# A helical minibinder against TonB

The site on the energy transducer TonB from Betaproteobacteria posed a problem of mixed chemistry. It consisted mostly of loops beside a short helical stretch, with nonpolar side chains and prolines lying among arginines and exposed backbone. A binder had to cover the greasy parts while giving the polar groups partners as good as the water it displaced.

Target sequence: MSTDTGREARNASAAQSPDSQPAQEPLTEPSFGAAYLHNPAPTYPGVAQQRGWQGTVMLKVHVLASGRPDHVGLASSSGHESLDDAALEAVTNWRFAPARRGAQPVDGWVQVPIEFKLGA

Starting minibinder, 89 residues: SEELREFEKELREFFSSQEASLQQAIRSRNVRAARETVEFFREFAADDAEDLDPDKRRIFLRLHRQYARELMRRYRRFMARERARARRQ

Predicted structure:
């Protein structure tokens, strides 16, 4: 009676696929602060400056393995459309260091806070 | 200086990641990703280096040129192979 051996061998492969292994290599999210990336702050919109509008725009950015952002979306509004639009326009032109799994660059998401604050 | 040595190290790691991205696109035969990687790399122009202090700018321009030669060689070879394959299909 050796039929169980053949059945067990056929069952084992799906549970042991490489995709089911826990990641042993750390995942590093995209970053945007290094000087060589040359990511200038957004221009403060003139109407917002005159009206005294301030706030923080939270963006959610998808970064390609090359480092280019291919999607920039609004995760949380500042409460003022002009500030939100200035942040979106600026960050769409930013450059990122890509996400990495170990040494391998991969596509990944990162949140980018943009603060608009007036005066010193 | 230690600051310049660390800047150079970080920049080599960054450009090496772009080489890795190109190699992955080539292994997958992903023409769009390969083109994207090269286009993005080439967008690091001399204008961007002008914002760095002079010593960092010299390191940046030297490394960018150095990496560009190999990146473009690999990319052109890949694109030639893909064009030849498309003609046979």
């Amino acid at each position: 009676m050796s039929t169980d051996t053949g059945r067990e061998a056929r069952n084992a492969s799906a549970a042991q696929s490489p995709d089911s292994q826990p990641a042993q290599e750390p995942l590093t999210e995209p970053s945007f602060g290094a000087a060589y990336l040359h990511n200038p702050a957004p221009t403060y919109p003139g109407v917002a400056q005159q009206r005294g509008w301030q706030g923080t725009v939270m963006l959610k950015v998808h970064v390609l393995a090359s480092g280019r952002p291919d999607h920039v979306g609004l995760a949380s509004s500042s409460g003022h459309e002009s500030l939100d639009d200035a942040a979106l326009e600026a960050v769409t032109n930013w450059r990122f260091a890509p996400a990495r799994r170990g040494a391998q660059p991969v596509d990944g998401w990162v949140q980018v806070p943009i603060e608009f604050k007036l005066g010193a | 200086s230690e600051e310049l040595r660390e800047f150079e190290k970080e920049l080599r790691e960054f450009f090496s990641s772009q080489e890795a991205s190109l190699q992955q696109a080539i292994r997958s035969r992903n023409v769009r990703a390969a083109r994207e990687t090269v286009e993005f790399f080439r967008e690091f122009a001399a204008d961007d280096a002008e914002d760095l202090d002079p010593d960092k700018r010299r390191i940046f321009l030297r490394l960018h040129r150095q990496y560009a030669r190999e990146l473009m060689r690999r990319y052109r070879r890949f694109m030639a192979r893909e064009r030849a394959r498309a003609r046979r299909q």

Every structure and every effect on binding described here came from computational prediction, and none was measured. Binder residues are given by position, while a letter joined to a number, such as Y36, always means a target residue. Each variant was made from the best design so far, the incumbent, and compared with it.

## The target's S66 loop and nearby arginines

The first variant combined S to G at position 17 with Q to E at position 18, both in the binder's first helix. The serine had grazed P98 and P105, and the glutamine had hydrogen-bonded to the backbone of S66. The pair was predicted to be severely damaging, and the starting design remained the incumbent. No reliable bound arrangement emerged. Glycine may have loosened the helix, and glutamate lacks the amide that can donate a hydrogen bond to backbone.

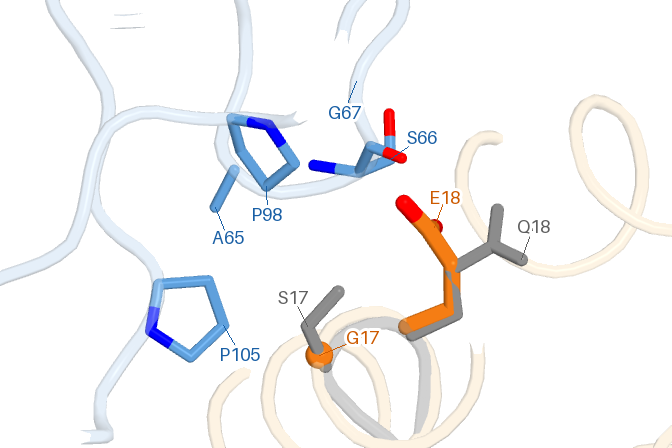
S to G at position 17 and Q to E at position 18, laid onto the earlier pose near S66, P98 and P105, with old side chains gray, new ones orange and target residues blue. The close-ups each come from a single predicted structure, whose polar contacts are dashed; the text goes by what most predictions agree on, which may be fewer bonds.

F to N at position 40 came with D to G at position 48. The phenylalanine, in the second helix, had lain against S66, G67, R68 and R95, while the loop aspartate had paired with R95 and met H38 through packing and a backbone hydrogen bond. The modelled interface deteriorated sharply. Asparagine bonded to the S66 backbone and touched R68, but glycine only brushed A35 and Y36, and the glutamate at position 36 lost its hydrogen bond and packing. New contacts elsewhere, with Q104, R95 and H38, did not compensate, perhaps because a small amide could not cover what the ring had.

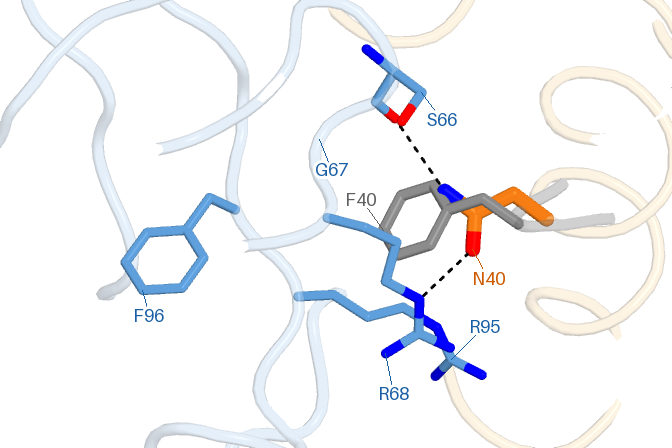
F to N at position 40, beside target residues S66, G67, R68 and R95.

Another variant carried E to Q at position 43 and A to S at position 49. The glutamate had formed a salt bridge with R68 and a backbone hydrogen bond with R95; the alanine had hardly reached H38. These replacements were expected to reduce affinity greatly. Glutamine kept only a faint contact with R95, serine had no consistent partner, and position 36 let go of L64 and S66. Since glutamine is nearly the same shape as glutamate, the missing charge was a likely cause.

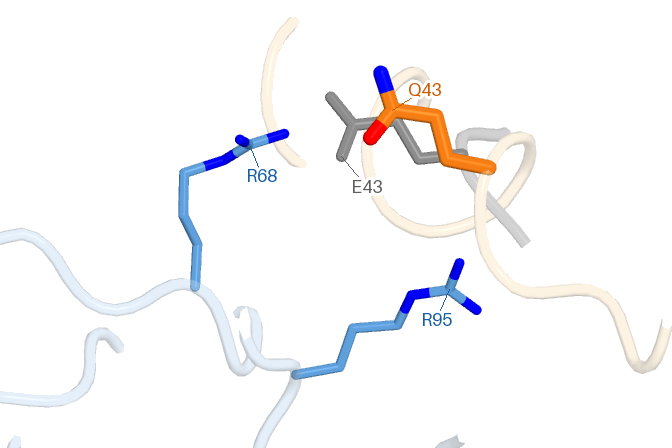
E to Q at position 43, with target residues R68 and R95.

## The target's proline patch and the surface around R95

S to D at position 17 was paired with F to L at position 44. The serine had sat at the fringe of P98 and P105, and the phenylalanine had rested on L37 and R95. This variant was expected to enhance affinity and became the incumbent. Aspartate packed on both prolines and formed a salt bridge with R100, while leucine kept R95 but gave up L37. The added charge pair seemed the likeliest source of the gain, although neither replacement was tested alone.

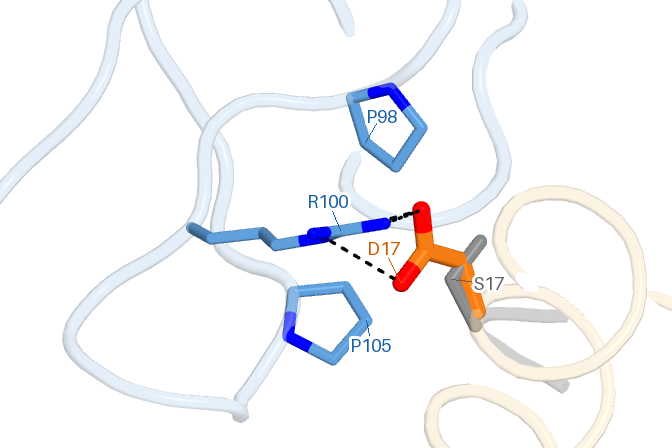
S to D at position 17, among target residues P98, R100 and P105.

F to N at position 40 was then combined with E to Q at position 50. The ring had spanned S66 through R68 and R95, whereas the loop glutamate had no regular contact with TonB. Predicted affinity fell steeply, and the model could not place the binder with confidence. With position 50 outside the interface, suspicion fell mainly on the loss of the ring.

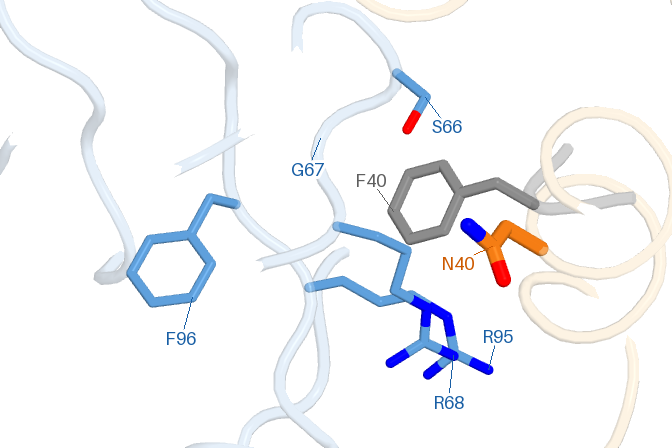
F to N at position 40, shown with target residues S66, G67, R68, R95 and F96.

F to W at position 14 accompanied E to N at position 43. This phenylalanine had nestled against Y36, L37 and A97, and the glutamate had engaged R68 and R95. The combination was predicted to be highly damaging. No dependable complex was obtained. Tryptophan may have been too bulky for the nonpolar patch, and the shorter, neutral asparagine could not form a salt bridge.

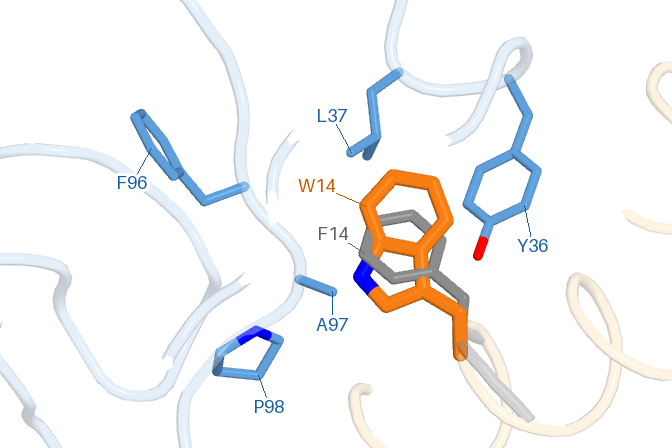
F to W at position 14, laid onto the earlier pose beside target residues Y36, L37 and A97.

In the first helix, E to D at position 10 was tried with A to Y at position 20. The glutamate had skimmed Y36, and the alanine had packed on P105. The modelled interface deteriorated markedly. Aspartate still skimmed Y36, tyrosine packed on Q104 and P105 and hydrogen-bonded to Q104, and position 14 reached P98. However, position 36 lost its packing on L64 and R68 and its bond to S66. The large ring may have tilted the binder, trading contact at one edge for contact at another.

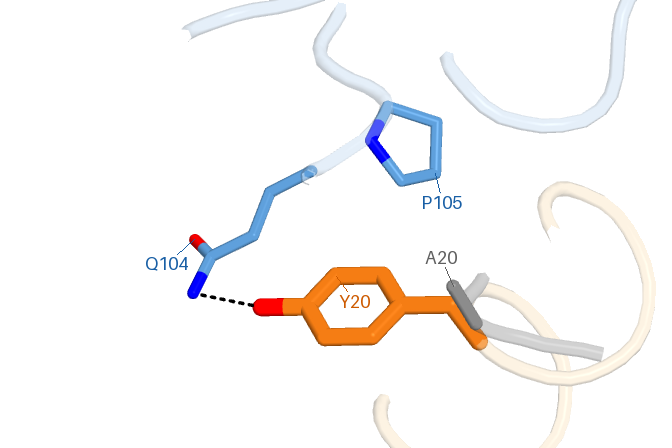
A to Y at position 20, next to target residues Q104 and P105.

## The binder's second helix against R68 and R95

Q to P at position 24 was joined by F to I at position 40. The glutamine had only just met Q104, while the phenylalanine had covered the surface from S66 to R68 and across to R95. A large reduction in affinity was expected, and the binding geometry became uncertain. Proline tends to break a helix, and branched isoleucine cannot offer a flat face, so either could have been responsible.

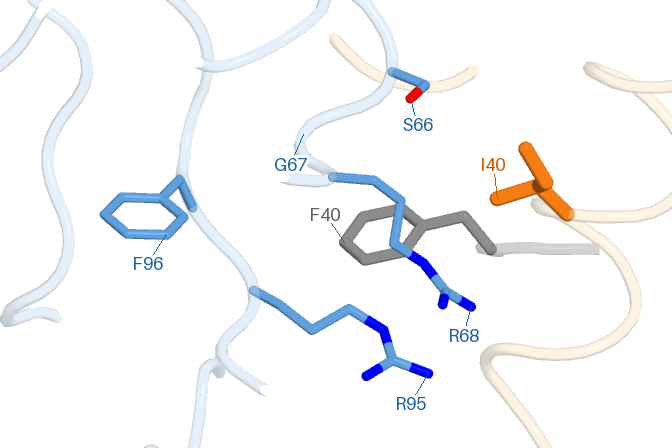
F to I at position 40, facing target residues S66, G67, R68 and R95.

Two binder acids were changed together, E to D at position 13 and E to K at position 43. The former had lightly touched R100, and the latter had been paired with R68 and bonded to R95. The result was predicted to be very damaging, with no trustworthy placement on TonB. Lysine put a positive charge between two arginines, making repulsion a plausible explanation.

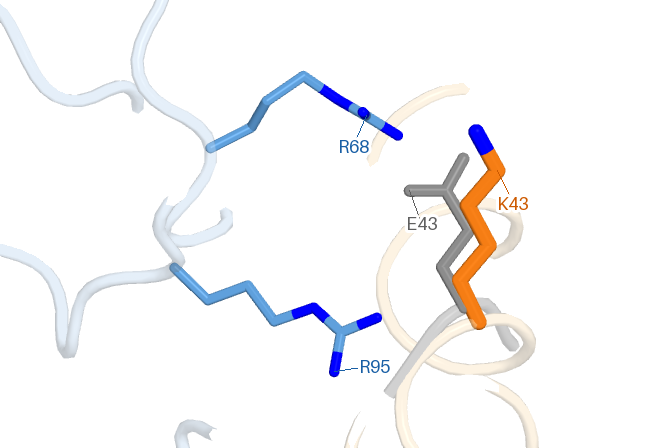
E to K at position 43, laid onto the earlier pose with target residues R68 and R95.

F to W at position 40 and E to I at position 43 altered neighbouring turns of the second helix, where both original residues had contacted R68 and R95. Here the modelled interface deteriorated badly, and no convincing bound structure was found. Tryptophan retained aromatic character but may not have fitted, while isoleucine left R68 without one of its acidic partners.

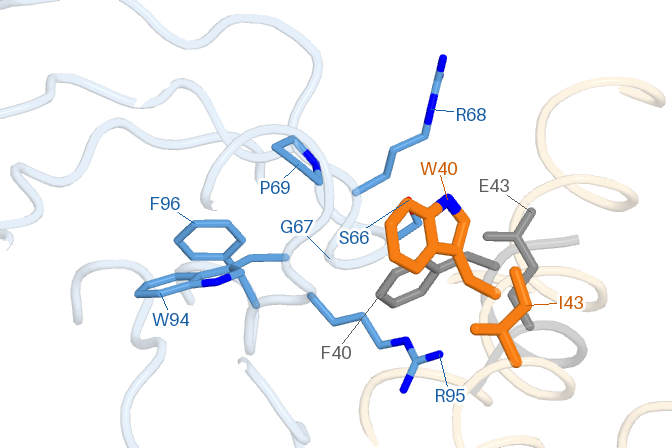
F to W at position 40 and E to I at position 43, near target residues S66, G67, R68 and R95.

Q to L at position 18 was combined with F to N at position 40. The glutamine had bonded to the S66 backbone, and the phenylalanine had packed on that same loop and on R95. Affinity was expected to drop substantially. Leucine, unable to hydrogen-bond through its side chain, scarcely touched S66. Asparagine bonded to the S66 backbone and R95 and packed on R68, and contacts were added elsewhere with P98, R100 and R95. Yet position 36 lost L64, S66 and its salt bridge to R68, suggesting that new polar bonds could not hold the loop as the original residues had.

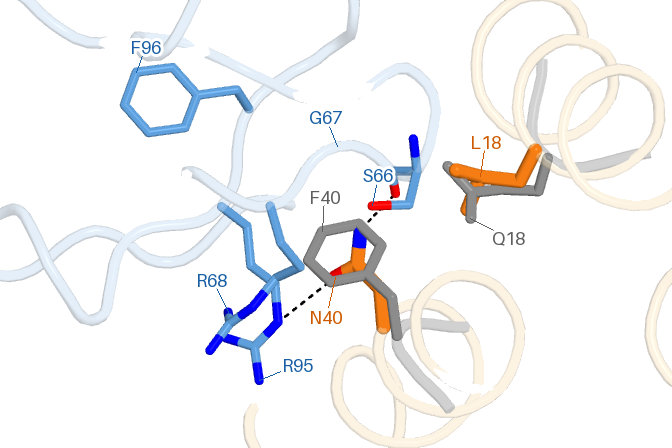
Q to L at position 18 and F to N at position 40, around target residues S66, R68 and R95.

L to A at position 11 and E to D at position 36 each shortened a side chain. The leucine had packed on Y36; the glutamate had lain along L64 and R68, hydrogen-bonded to S66 and formed a salt bridge with R68. Together they were predicted to be strongly damaging. Alanine lost Y36, aspartate merely grazed L64 and S66, and the hold of positions 43 and 44 on R95 weakened. Retaining the charge was apparently insufficient without the reach, though the lost tyrosine contact could also have mattered.

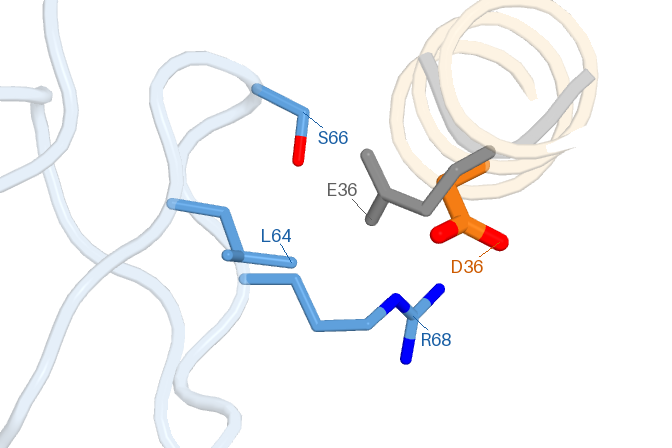
E to D at position 36, with target residues L64, S66 and R68.

F to L at position 40 came with D to E at position 47. The ring had covered S66, G67, R68 and R95, and in the incumbent the loop aspartate formed a salt bridge with R95. The modelled interface deteriorated considerably. Glutamate preserved that bridge and added H38, leucine kept its neighbours except S66, and other binder residues gained contacts with R100, R95 and L37. Once again, position 36 lost L64, S66 and its charge pairing with R68. The phenyl ring may therefore have helped seat the whole loop in a way that leucine could not.

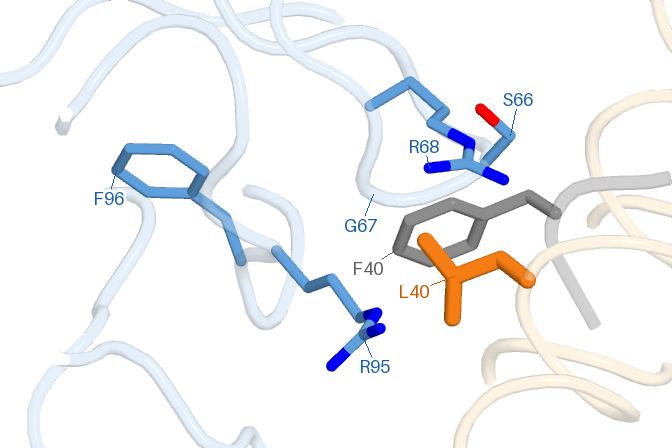
F to L at position 40, against target residues G67, R68 and R95, with S66 nearby.

## The target's Y36 patch and the rim of the site

F to M at position 14 was made with L to S at position 52. The phenylalanine had contacted Y36, L37 and A97, and the loop leucine had leaned on A35 and H38. This pair was expected to reduce affinity heavily. Methionine retained only Y36, and serine made no lasting contact. Both replacements removed nonpolar cover from the same region, which probably accounted for the loss.

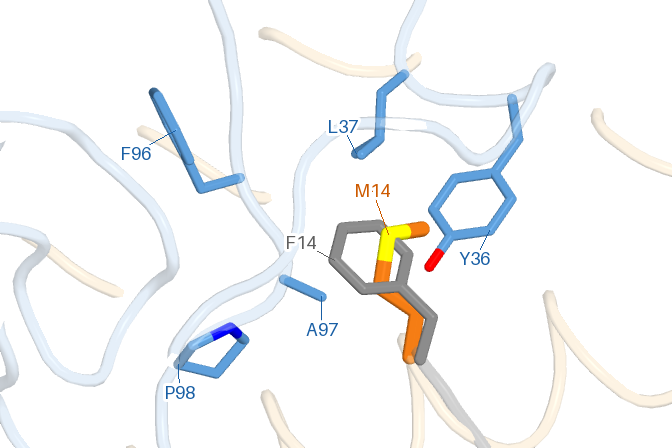
F to M at position 14, beside target residues Y36, L37 and A97.

At the rim, Q to L at position 24 was paired with E to Y at position 39. The original residues had only glancing contacts, with Q104 and R68 respectively. The variant was predicted to be severely damaging. Both new side chains made similarly faint contacts with the same partners, so the contacts did not explain the result.

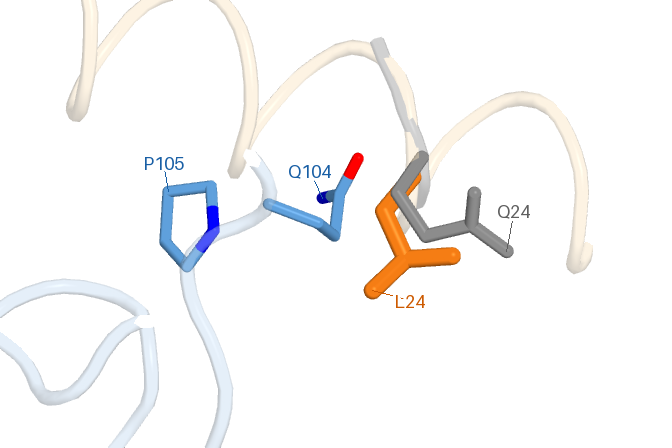
Q to L at position 24, near target residues Q104 and P105.

L to D at position 11 accompanied L to M at position 44. The leucines had packed on Y36 and R95, respectively. A steep deterioration of the modelled interface followed. Each new residue still met its old partner, but position 17 slipped off both prolines and position 20 off P105. An aspartate against the tyrosine ring may have been costly to bury and shifted the first helix.

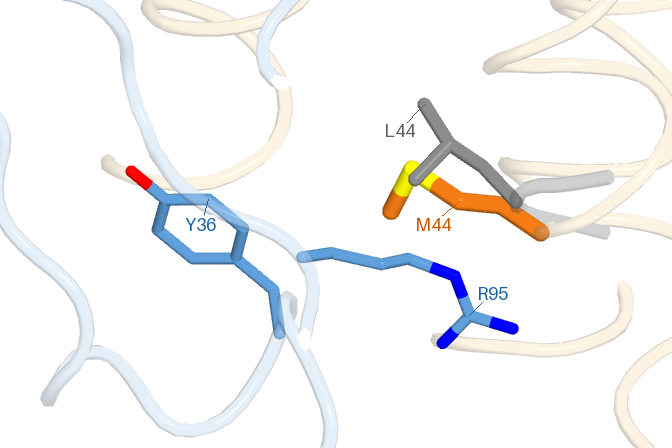
L to M at position 44, with target residues Y36 and R95.

A to L at position 20 was combined with D to G at position 48. The alanine had rested on P105, while the aspartate no longer had a persistent partner in the incumbent. The replacements were predicted to be advantageous, and this variant became the new incumbent. Leucine packed on P105, and glycine lay lightly along A35 through H38 and R95. Nearby, position 47 gained packing on H38, position 51 a hydrogen bond to H38, and position 52 packing on Y36. Leucine may have covered the proline better while glycine let the binder's loop settle closer. The same glycine had appeared in a much poorer variant, but there the ring at position 40 had also been removed.

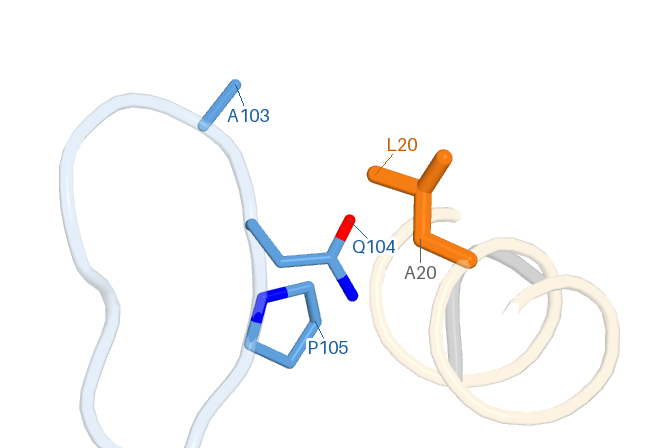
A to L at position 20, beside target residues A103, Q104 and P105.

## The target surface from L64 to R68

E to L at position 36 was tried with F to G at position 40. The glutamate had packed along L64, S66 and R68, with a hydrogen bond to S66 and a salt bridge to R68, and the ring had bridged that loop and R95. Expected affinity was greatly reduced. Leucine just brushed R68, and glycine made only marginal contact with the arginines. Position 43 gained a salt bridge to R95 but lost its backbone bond there, position 18 released S66, and position 52 left Y36. Removing both charge and aromatic surface probably unseated this side of the binder.

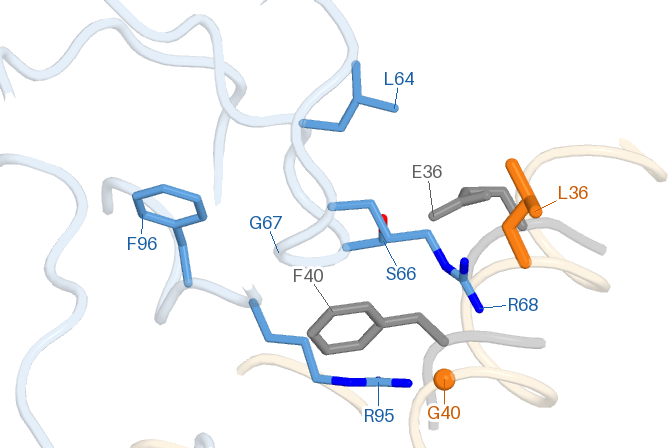
E to L at position 36 and F to G at position 40, facing target residues L64, S66, R68 and R95.

E to R at position 39 was paired with E to F at position 43. The first glutamate had lain at the edge of R68, and the second had formed a salt bridge with it and a backbone bond with R95. The change was predicted to be highly damaging, and the model settled on no credible complex. Removing two acids and adding a base probably made this face a poor electrostatic match for the arginines.

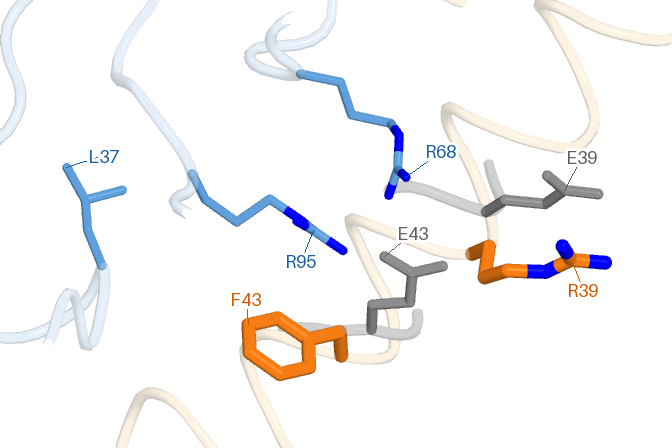
E to R at position 39 and E to F at position 43, near target residues L37, R68 and R95.

## The whole interface

The best design carried S to D at position 17, A to L at position 20, F to L at position 44 and D to G at position 48. Its modelled interface was confident and greatly improved over the start.

Final sequence: SEELREFEKELREFFSDQELSLQQAIRSRNVRAARETVEFFRELAADGAEDLDPDKRRIFLRLHRQYARELMRRYRRFMARERARARRQ

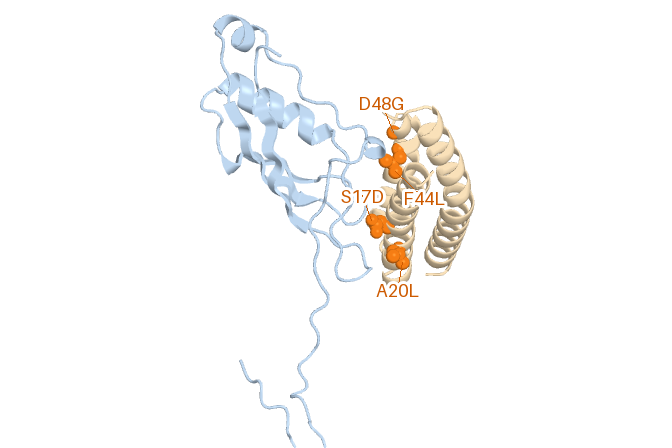
The final complex, with TonB pale blue, the binder pale orange and side chains that differ from the start as orange spheres.

Because replacements always came in pairs, preferences at single positions remained inferences. The predictions favored phenylalanine at position 40, lying across the S66 loop and R95, flanked by glutamates at positions 36 and 43 that could reach R68. Glutamine at position 18 and serine at position 21 supplied hydrogen bonds to the backbone of that target loop. Around Y36, the predictions favored nonpolar cover from phenylalanines at positions 7, 14 and 60 and leucines at positions 11 and 52.

At the edges, they favored aspartate at position 17 toward R100, leucine at position 20 on P105, and a loop with glycine at position 48 and aspartates at positions 47 and 51 meeting R95 and H38. They argued against removing or reversing the negative charge facing the arginines, shortening the glutamate at position 36, exchanging the phenylalanines at positions 14 and 40 for larger or smaller residues, and accepting extra rim contacts at the cost of the hold on L64 through R68.